# Mutating a minibinder against a Methylobacterium DUF5615 protein

Our target is a DUF5615 domain-containing protein from Methylobacterium: MYLLLDECCPKSLIGIADGVGHTAQRTLAIAELGRQATDAAIFAFACEARAVVVTVNAGDFLALAARAPDHPGLILLPSLPPGETGQLFRKVLRAADEALRKPGGVIRIDRAGRLHRSGAS

We start from this 88-residue minibinder: SARDERLARVAVHMLTAFFNGQMPLKDALENMTAVVARADDKERLARELGEKVPAEALPALEELYRKAENPELKKALKEAIEELKRSN

Computed backbone of the complex, before any changes:
Amino acid sequence: MYLLLDECCPKSLIGIADGVGHTAQRTLAIAELGRQATDAAIFAFACEARAVVVTVNAGDFLALAARAPDHPGLILLPSLPPGETGQLFRKVLRAADEALRKPGGVIRIDRAGRLHRSGAS
Amino acid sequence: SARDERLARVAVHMLTAFFNGQMPLKDALENMTAVVARADDKERLARELGEKVPAEALPALEELYRKAENPELKKALKEAIEELKRSN
Repeated sequence: MYLLLDECCPKSLIGIADGVGHTAQRTLAIAELGRQATDAAIFAFACEARAVVVTVNAGDFLALAARAPDHPGLILLPSLPPGETGQLFRKVLRAADEALRKPGGVIRIDRAGRLHRSGAS
Repeated sequence: SARDERLARVAVHMLTAFFNGQMPLKDALENMTAVVARADDKERLARELGEKVPAEALPALEELYRKAENPELKKALKEAIEELKRSN
């Protein structure tokens, strides 16, 4: 998968994604988005790039996903220190290939490491 | 159109990610093929790609051109290379 990490994601998630065979880029490092891209602009870019958005702040991205039933996928992480976030990210990525196989899938991992899936239908 | 403008930005991003070693060649070819196929004005997309990438990306563009099998992508990459050379 190609993953777009929003500005609240730790940089260490790039290396974690690479270690399991995925490619990740931070949205702040994408000059074509601009430094102050809205969540709507990021989500539209992700849809055209066929990239999965990874975010800690779910609110606007969930609303955008609900309006785009064919979106490439959305991964929701809890707000935690980078080491703990990294462990949860590894766990959610192991499930994400199946959970996001069909367009419109949303997968969330909570602070307890429980997986929650929605969308795709 | 606004959609073609987004597609041009995505194409520039894909090339930049490939140029910086952040995206494998296979993925760059597949993603850029899909972007070019969806553009309404493929010539404009190709010119924007060549205008917006740095001159140092020329070897990356040439590698993508040599490896591209899709005719539309290959044509777009050739035009982007020509535009980059005109700008530098």

Every structure and binding effect here is computed, not measured.

## A8L and H13N

We begin in the binder's first helix with A8L and H13N. A8 has no lasting contact with the target, while H13 hydrogen-bonds to target Y2 and rests against Y2, I30 and F45.

According to the prediction, this mutant binds worse than its parent sequence, the starting design, which we keep. It cannot be placed reliably on the target, and we cannot tell which mutation is responsible.

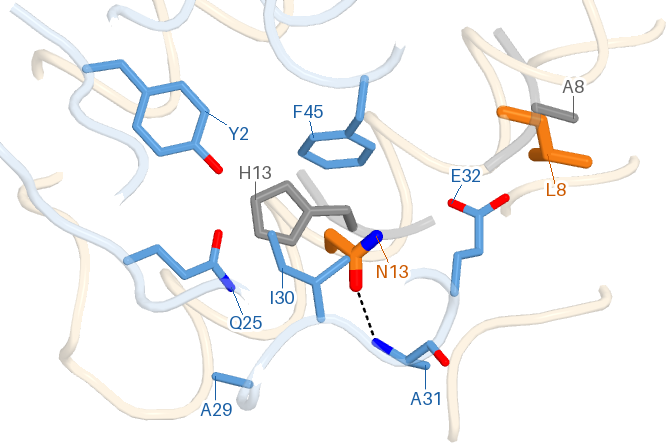
H13N and A8L near target Y2, I30 and F45, with old side chains gray, new ones orange and target residues blue. These views use one predicted model apiece and draw its polar contacts as dashes; only those that persist from model to model count as bonds in the text.

## V10P and P24K

Now take V10P and P24K. V10, in the first helix, sits against target F45, E48 and A49. P24, in the following loop, only grazes target T23.

The predicted outcome is a binder far tighter than the parent sequence. P10 keeps valine's partners. K24 forms a salt bridge with target D18, hydrogen-bonds to its backbone and lies along D18, G21 and H22, while its own backbone bonds to target T23. Elsewhere, binder R9 gains a salt bridge to target E48, and binder H13 takes over from Q22 in bonding to target Q25.

A long, positive side chain reaching an aspartate is a plausible explanation, though proline may contribute too. Both mutations enter the parent sequence.

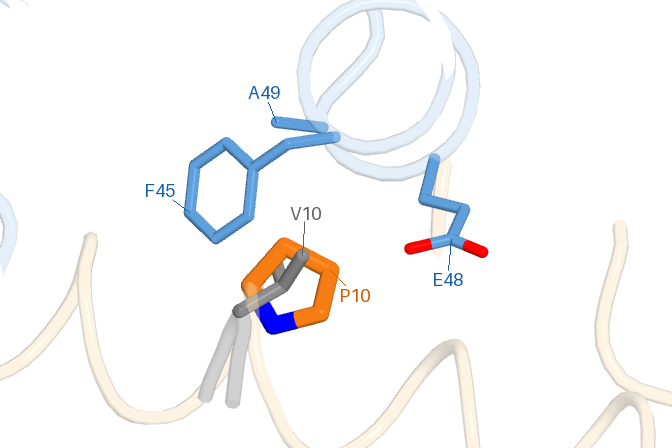
V10P beside target F45, E48 and A49.

## D27S and N31D

D27S and N31D take us to the second helix. D27 hydrogen-bonds to target M1 and T23. N31 touches target Y2 and bonds to the backbone of A49 and R50.

Carrying these mutations, the binder is predicted to interact far more weakly than the parent sequence, so we keep neither. No dependable pose emerges. Serine may be too short, and aspartate cannot donate hydrogen bonds as asparagine does.

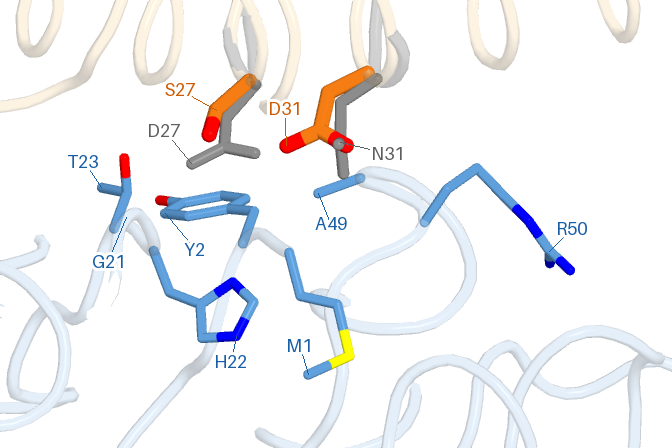
D27S and N31D laid onto the parent's pose, near target M1, T23, A49 and R50.

## L7F, H13Q and R38L

Consider L7F, H13Q and R38L. L7 touches target E48, and H13 bonds to target Y2 and Q25. R38, in the second helix, pairs with target D70 but also lies against the positive R50.

Per the model, this combination probably lowers affinity sharply, and the parent sequence stands. Its placement is uncertain. Any relief from charge repulsion may be outweighed by a lost salt bridge or a poorer fit along the first helix.

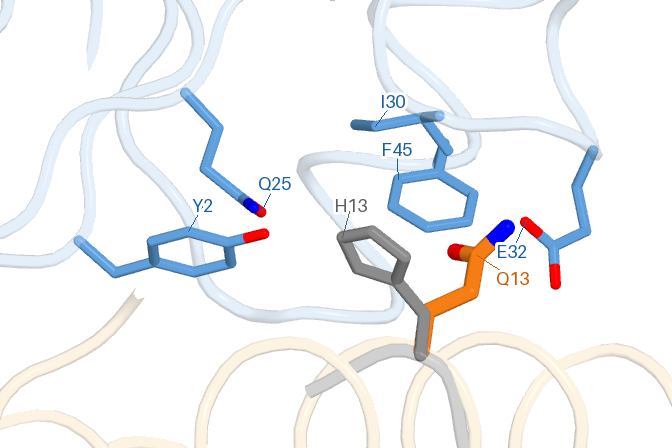
H13Q laid onto the parent's pose, among target Y2, Q25, I30 and F45.

## L7N, M14I and M23N

Here we have L7N, M14I and M23N. L7 leans on target E48, M14 in the first helix on target Y2 and A49, and M23 in the loop on target Y2 and T23.

Swapped into the parent sequence, these mutations greatly impair predicted binding and are dropped. We have no trustworthy complex, but flexible, nonpolar methionines may fit around the target's tyrosine ring better than branched or polar replacements.

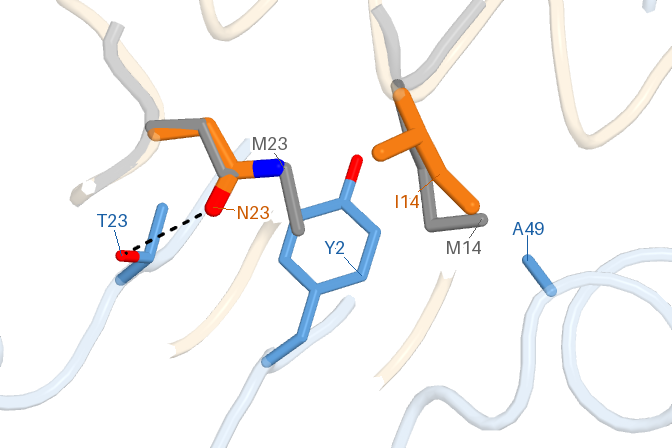
M23N and M14I with target Y2, T23 and A49.

## P10K and M23T

What about P10K and M23T? Binder P10 nestles against target F45, E48 and A49, and binder M23 against target Y2 and T23.

According to the prediction, the mutant binds far worse than the parent sequence, which stays. Its contacts are unresolved. Lysine may be too large and charged for that partly nonpolar patch, or threonine too short to reach target Y2.

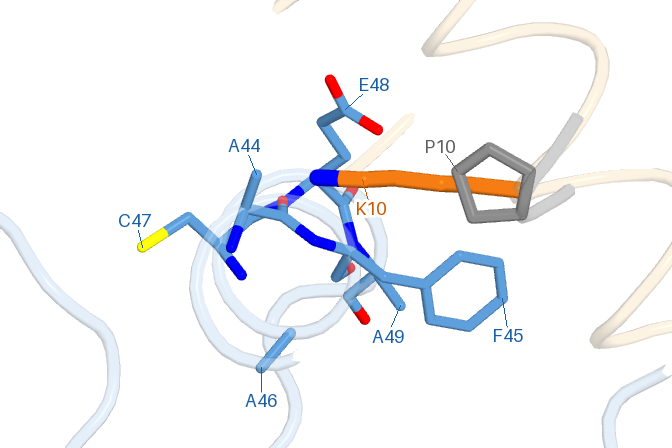
P10K laid onto the parent's pose, beside target F45, E48 and A49.

## M23V and K24Q

M23V and K24Q change neighbours in the loop. M23 touches target Y2 and T23, and K24 makes the salt bridge to target D18.

The computed verdict is a binder likely far looser than the parent sequence, so we move on without them. V23 still meets target T23 but loses Y2. Q24 hydrogen-bonds to target D18, H22 and T23 without a salt bridge, and binder M14 and V35 lose touch with target A49. Neutral hydrogen bonds apparently cannot make up for the lost charge pairing and packing.

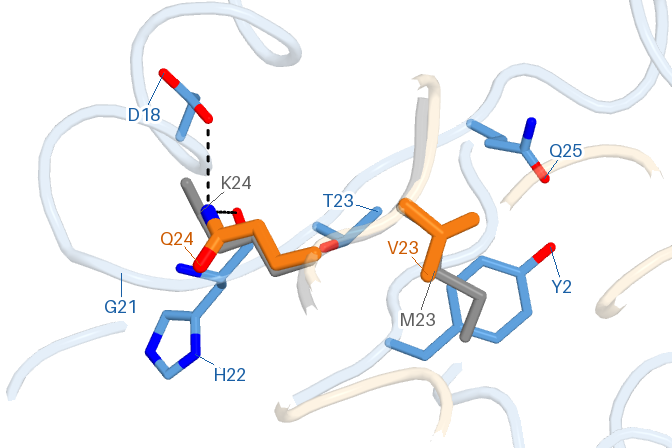
K24Q and M23V with target Y2, D18, H22 and T23.

## A34E and R38W

In the second helix we try A34E and R38W. Both original residues rest against target R50, and R38 also forms a salt bridge with target D70.

With this pair, the modelled interaction is far weaker than that of the parent sequence, which we retain. You might expect E34 to form a salt bridge with target R50, but it only lies against it, and W38 hardly reaches R50. Losing the link to D70 may matter, as may the lost contact between binder V35 and target A49.

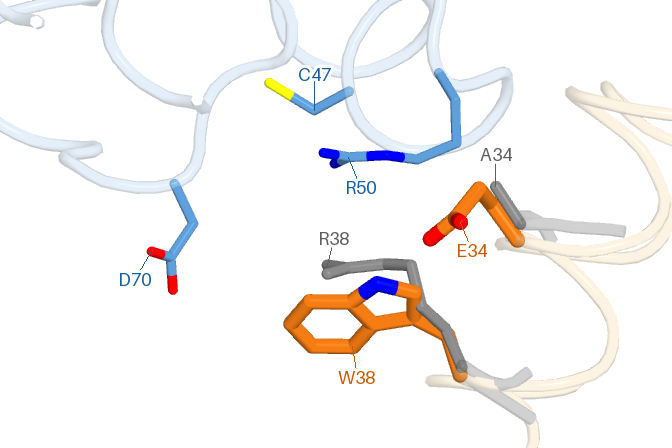
R38W and A34E near target C47, R50 and D70.

## R6H, A17L and D27L

Next come R6H, A17L and D27L. In the first helix, R6 pairs with target E48 and A17 brushes target Q25. D27 bonds to target M1 and T23.

Per the model, affinity probably falls far below that of the parent sequence, so none is kept. The binding geometry is unclear, but leucine cannot reproduce aspartate's side-chain hydrogen bonds, which is one possible cost.

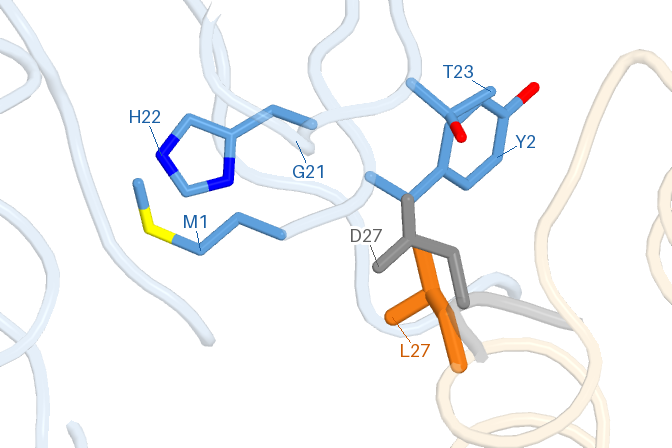
D27L near target M1, Y2 and T23.

## R6Y, R9Y and K24Y

R6Y, R9Y and K24Y exchange positive residues for tyrosines. Both arginines form salt bridges with target E48, R9 also touches target E32, and K24 pairs with target D18.

Introduced into the parent sequence, the tyrosines are expected to impair binding severely, and we discard them. No clear pose results. Removing positive charges that face acidic target residues is a likely cause.

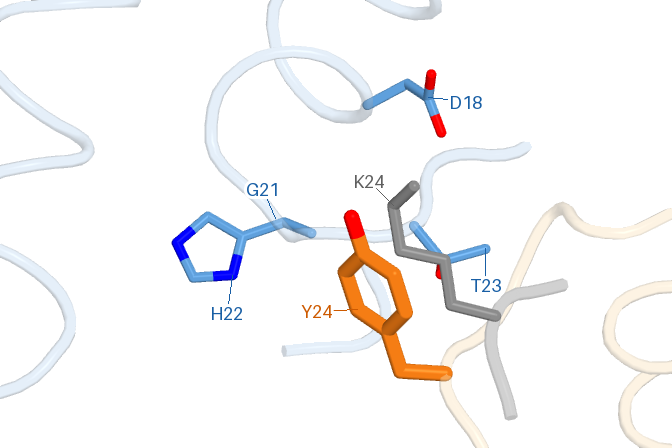
K24Y with target D18, G21, H22 and T23.

## P10K and M23K

Now P10K is paired with M23K. The proline contacts target F45, E48 and A49, and the methionine target Y2 and T23.

The prediction has this mutant binding far worse than the parent sequence, which is unchanged. We cannot locate its contacts, though charge may be unwelcome beside these aromatic rings. Both P10K mutants also replace M23, so we cannot separate the effects.

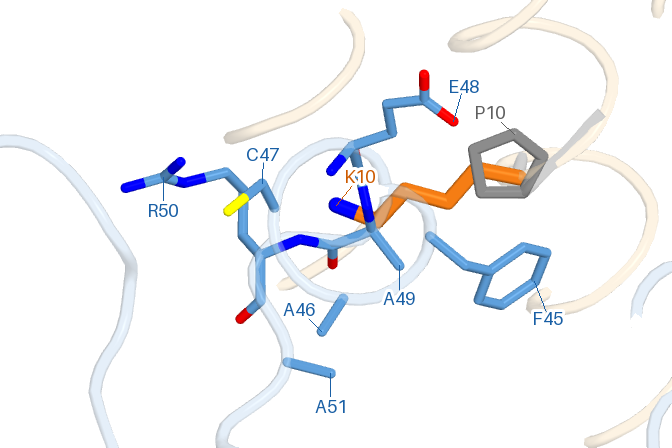
P10K laid onto the parent's pose, near target F45, E48, A49 and R50.

## R6N, D27M and N31W

Let's turn to R6N, D27M and N31W. R6 pairs with target E48, D27 bonds to target M1 and T23, and N31 to the backbone of target A49 and R50.

The forecast is a much looser binder, so the parent sequence remains. The model settles on no reliable arrangement. Bulkier, largely nonpolar residues probably suit these close backbone contacts poorly.

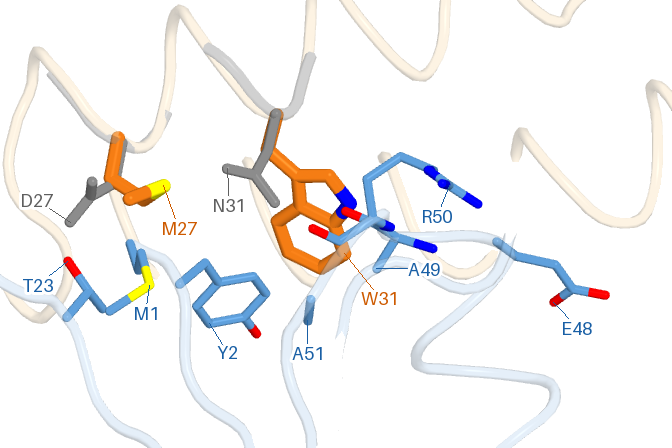
N31W and D27M laid onto the parent's pose, with target M1, Y2, T23, A49 and R50.

## Q22R and D27N

Take Q22R and D27N. Q22, in the loop, skims target T23 and Q25, while D27 hydrogen-bonds to the backbone of target M1 and T23.

Carrying both, the binder forms a far weaker predicted interaction than the parent sequence, and neither is adopted. Its position is doubtful. Asparagine preserves aspartate's size, so the charge or hydrogen-bond acceptors may matter, although the new arginine could equally be responsible.

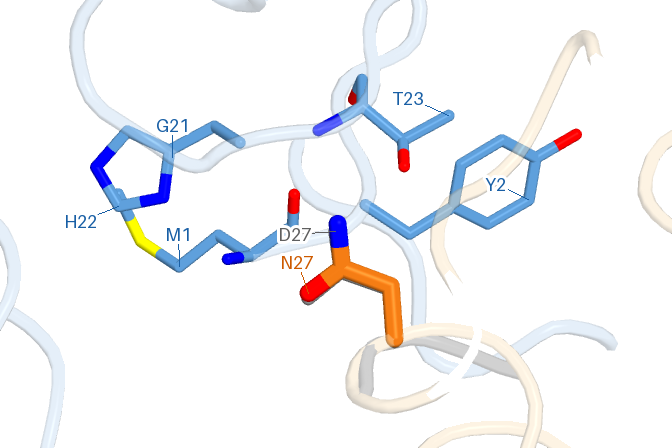
D27N laid onto the parent's pose, beside target M1, Y2 and T23.

## K24E, N31V and V35L

This mutant combines K24E, N31V and V35L. K24 pairs with target D18, N31 bonds to target A49 and R50, and V35, in the second helix, touches target A49.

Per the model, these mutations probably reduce affinity greatly, so we stay with the parent sequence. Without a credible pose, we can only infer that glutamate repels D18 or that the asparagine's hydrogen bonds are missed.

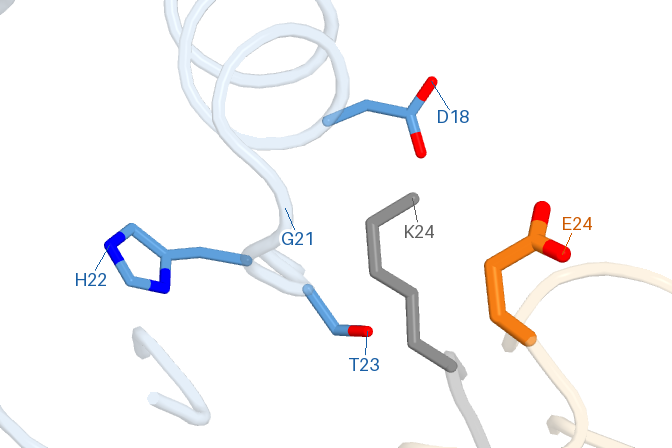
K24E near target D18, G21, H22 and T23.

## R6N, L7R and D27Q

Now look at R6N, L7R and D27Q. R6 and L7 both contact target E48, and D27 engages target M1 and T23.

Placed in the parent sequence, this set strongly impairs computed binding and is left behind. Neither N6 nor R7 holds a steady contact. Q27 bonds to the backbone of target M1 and touches Y2, but loses T23, while binder K24 no longer lies against target D18 and G21. The longer glutamine may disturb the neighbouring loop, adding to the losses at E48.

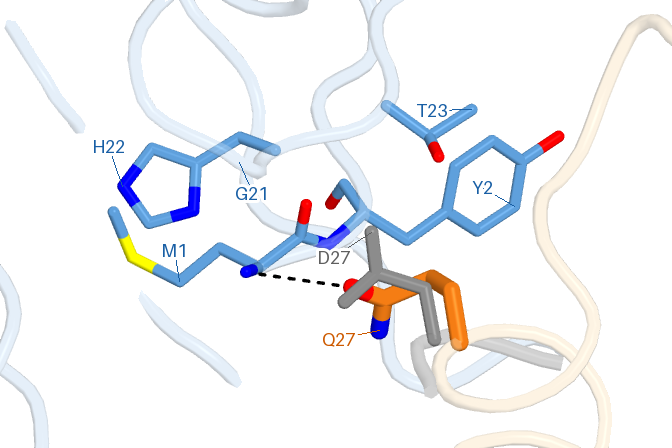
D27Q with target M1, Y2 and T23.

## R6Y and K24E

R6Y and K24E replace the binder's salt-bridge partners for target E48 and D18, respectively.

According to the prediction, the mutant binds far worse than the parent sequence, which we again keep. Its pose is undetermined, but repulsion between binder E24 and target D18 is plausible. Every mutant that removes K24 has fared badly, though always alongside other mutations.

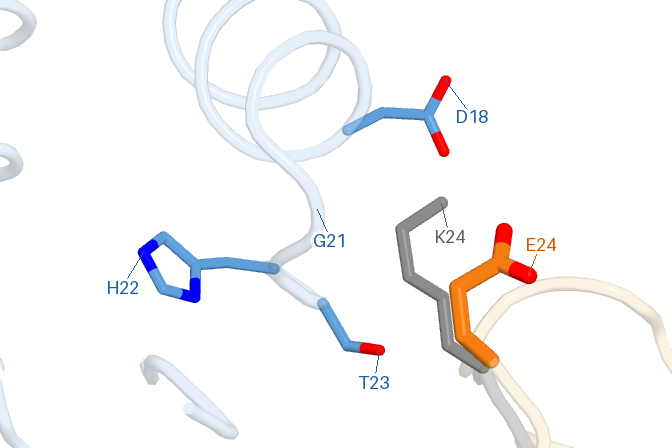
K24E laid onto the parent's pose, beside target D18, G21, H22 and T23.

## H13N, L15I and A34Q

Consider H13N, L15I and A34Q. H13 bonds to target Y2 and Q25 and touches I30 and F45. L15, also in the first helix, has no stable target contact, and A34 rests on target R50.

The predicted outcome is a binder likely tighter than the parent sequence, and all three mutations are kept. N13 retains histidine's contacts, I15 still has no steady partner, and Q34 still meets R50. Binder R6 and R9 lose their salt bridges to target E48, and binder M14 loses target A49, so the contacts do not explain the gain. Recall that H13N fared worse with A8L in the starting design: the surrounding sequence seems to matter.

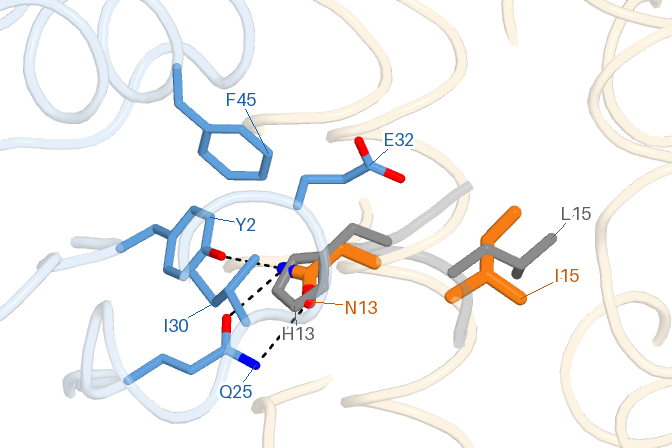
H13N and L15I with target Y2, Q25, I30 and F45.

## V10P, H13N, L15I, P24K and A34Q together

Our best design carries these five mutations. It has a confidently modelled interface and is predicted to bind far better than the start.

Here is its sequence: SARDERLARPAVNMITAFFNGQMKLKDALENMTQVVARADDKERLARELGEKVPAEALPALEELYRKAENPELKKALKEAIEELKRSN

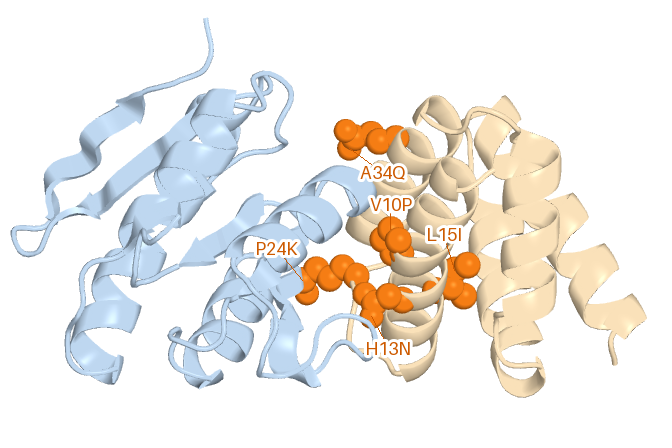
The whole final complex, with the target pale blue, the binder pale orange and side chains that differ from the start as orange spheres.

So what does this target want? Our mutations always came in groups, so each preference is an inference. In the binder's first helix, the predictions favor a compact nonpolar residue at position 10 against target F45 and A49, and a hydrogen-bonding residue at 13 for target Y2 and Q25. Binder L7 rests on target E48, and binder R9 pairs with target E32. Flexible methionines at 14 and 23 cover target Y2, and lysine at 24 reaches target D18.

In the second helix, they favor aspartate at 27 and asparagine at 31, short polar residues that bond to the target's backbone. Beyond these, binder Q34, V35 and R38 meet target R50, A49 and D70, respectively.

The predictions argue against removing or reversing the charge at binder position 24, putting lysine at 10, shortening or charging the side chain at 23, and replacing D27, N31 or R38.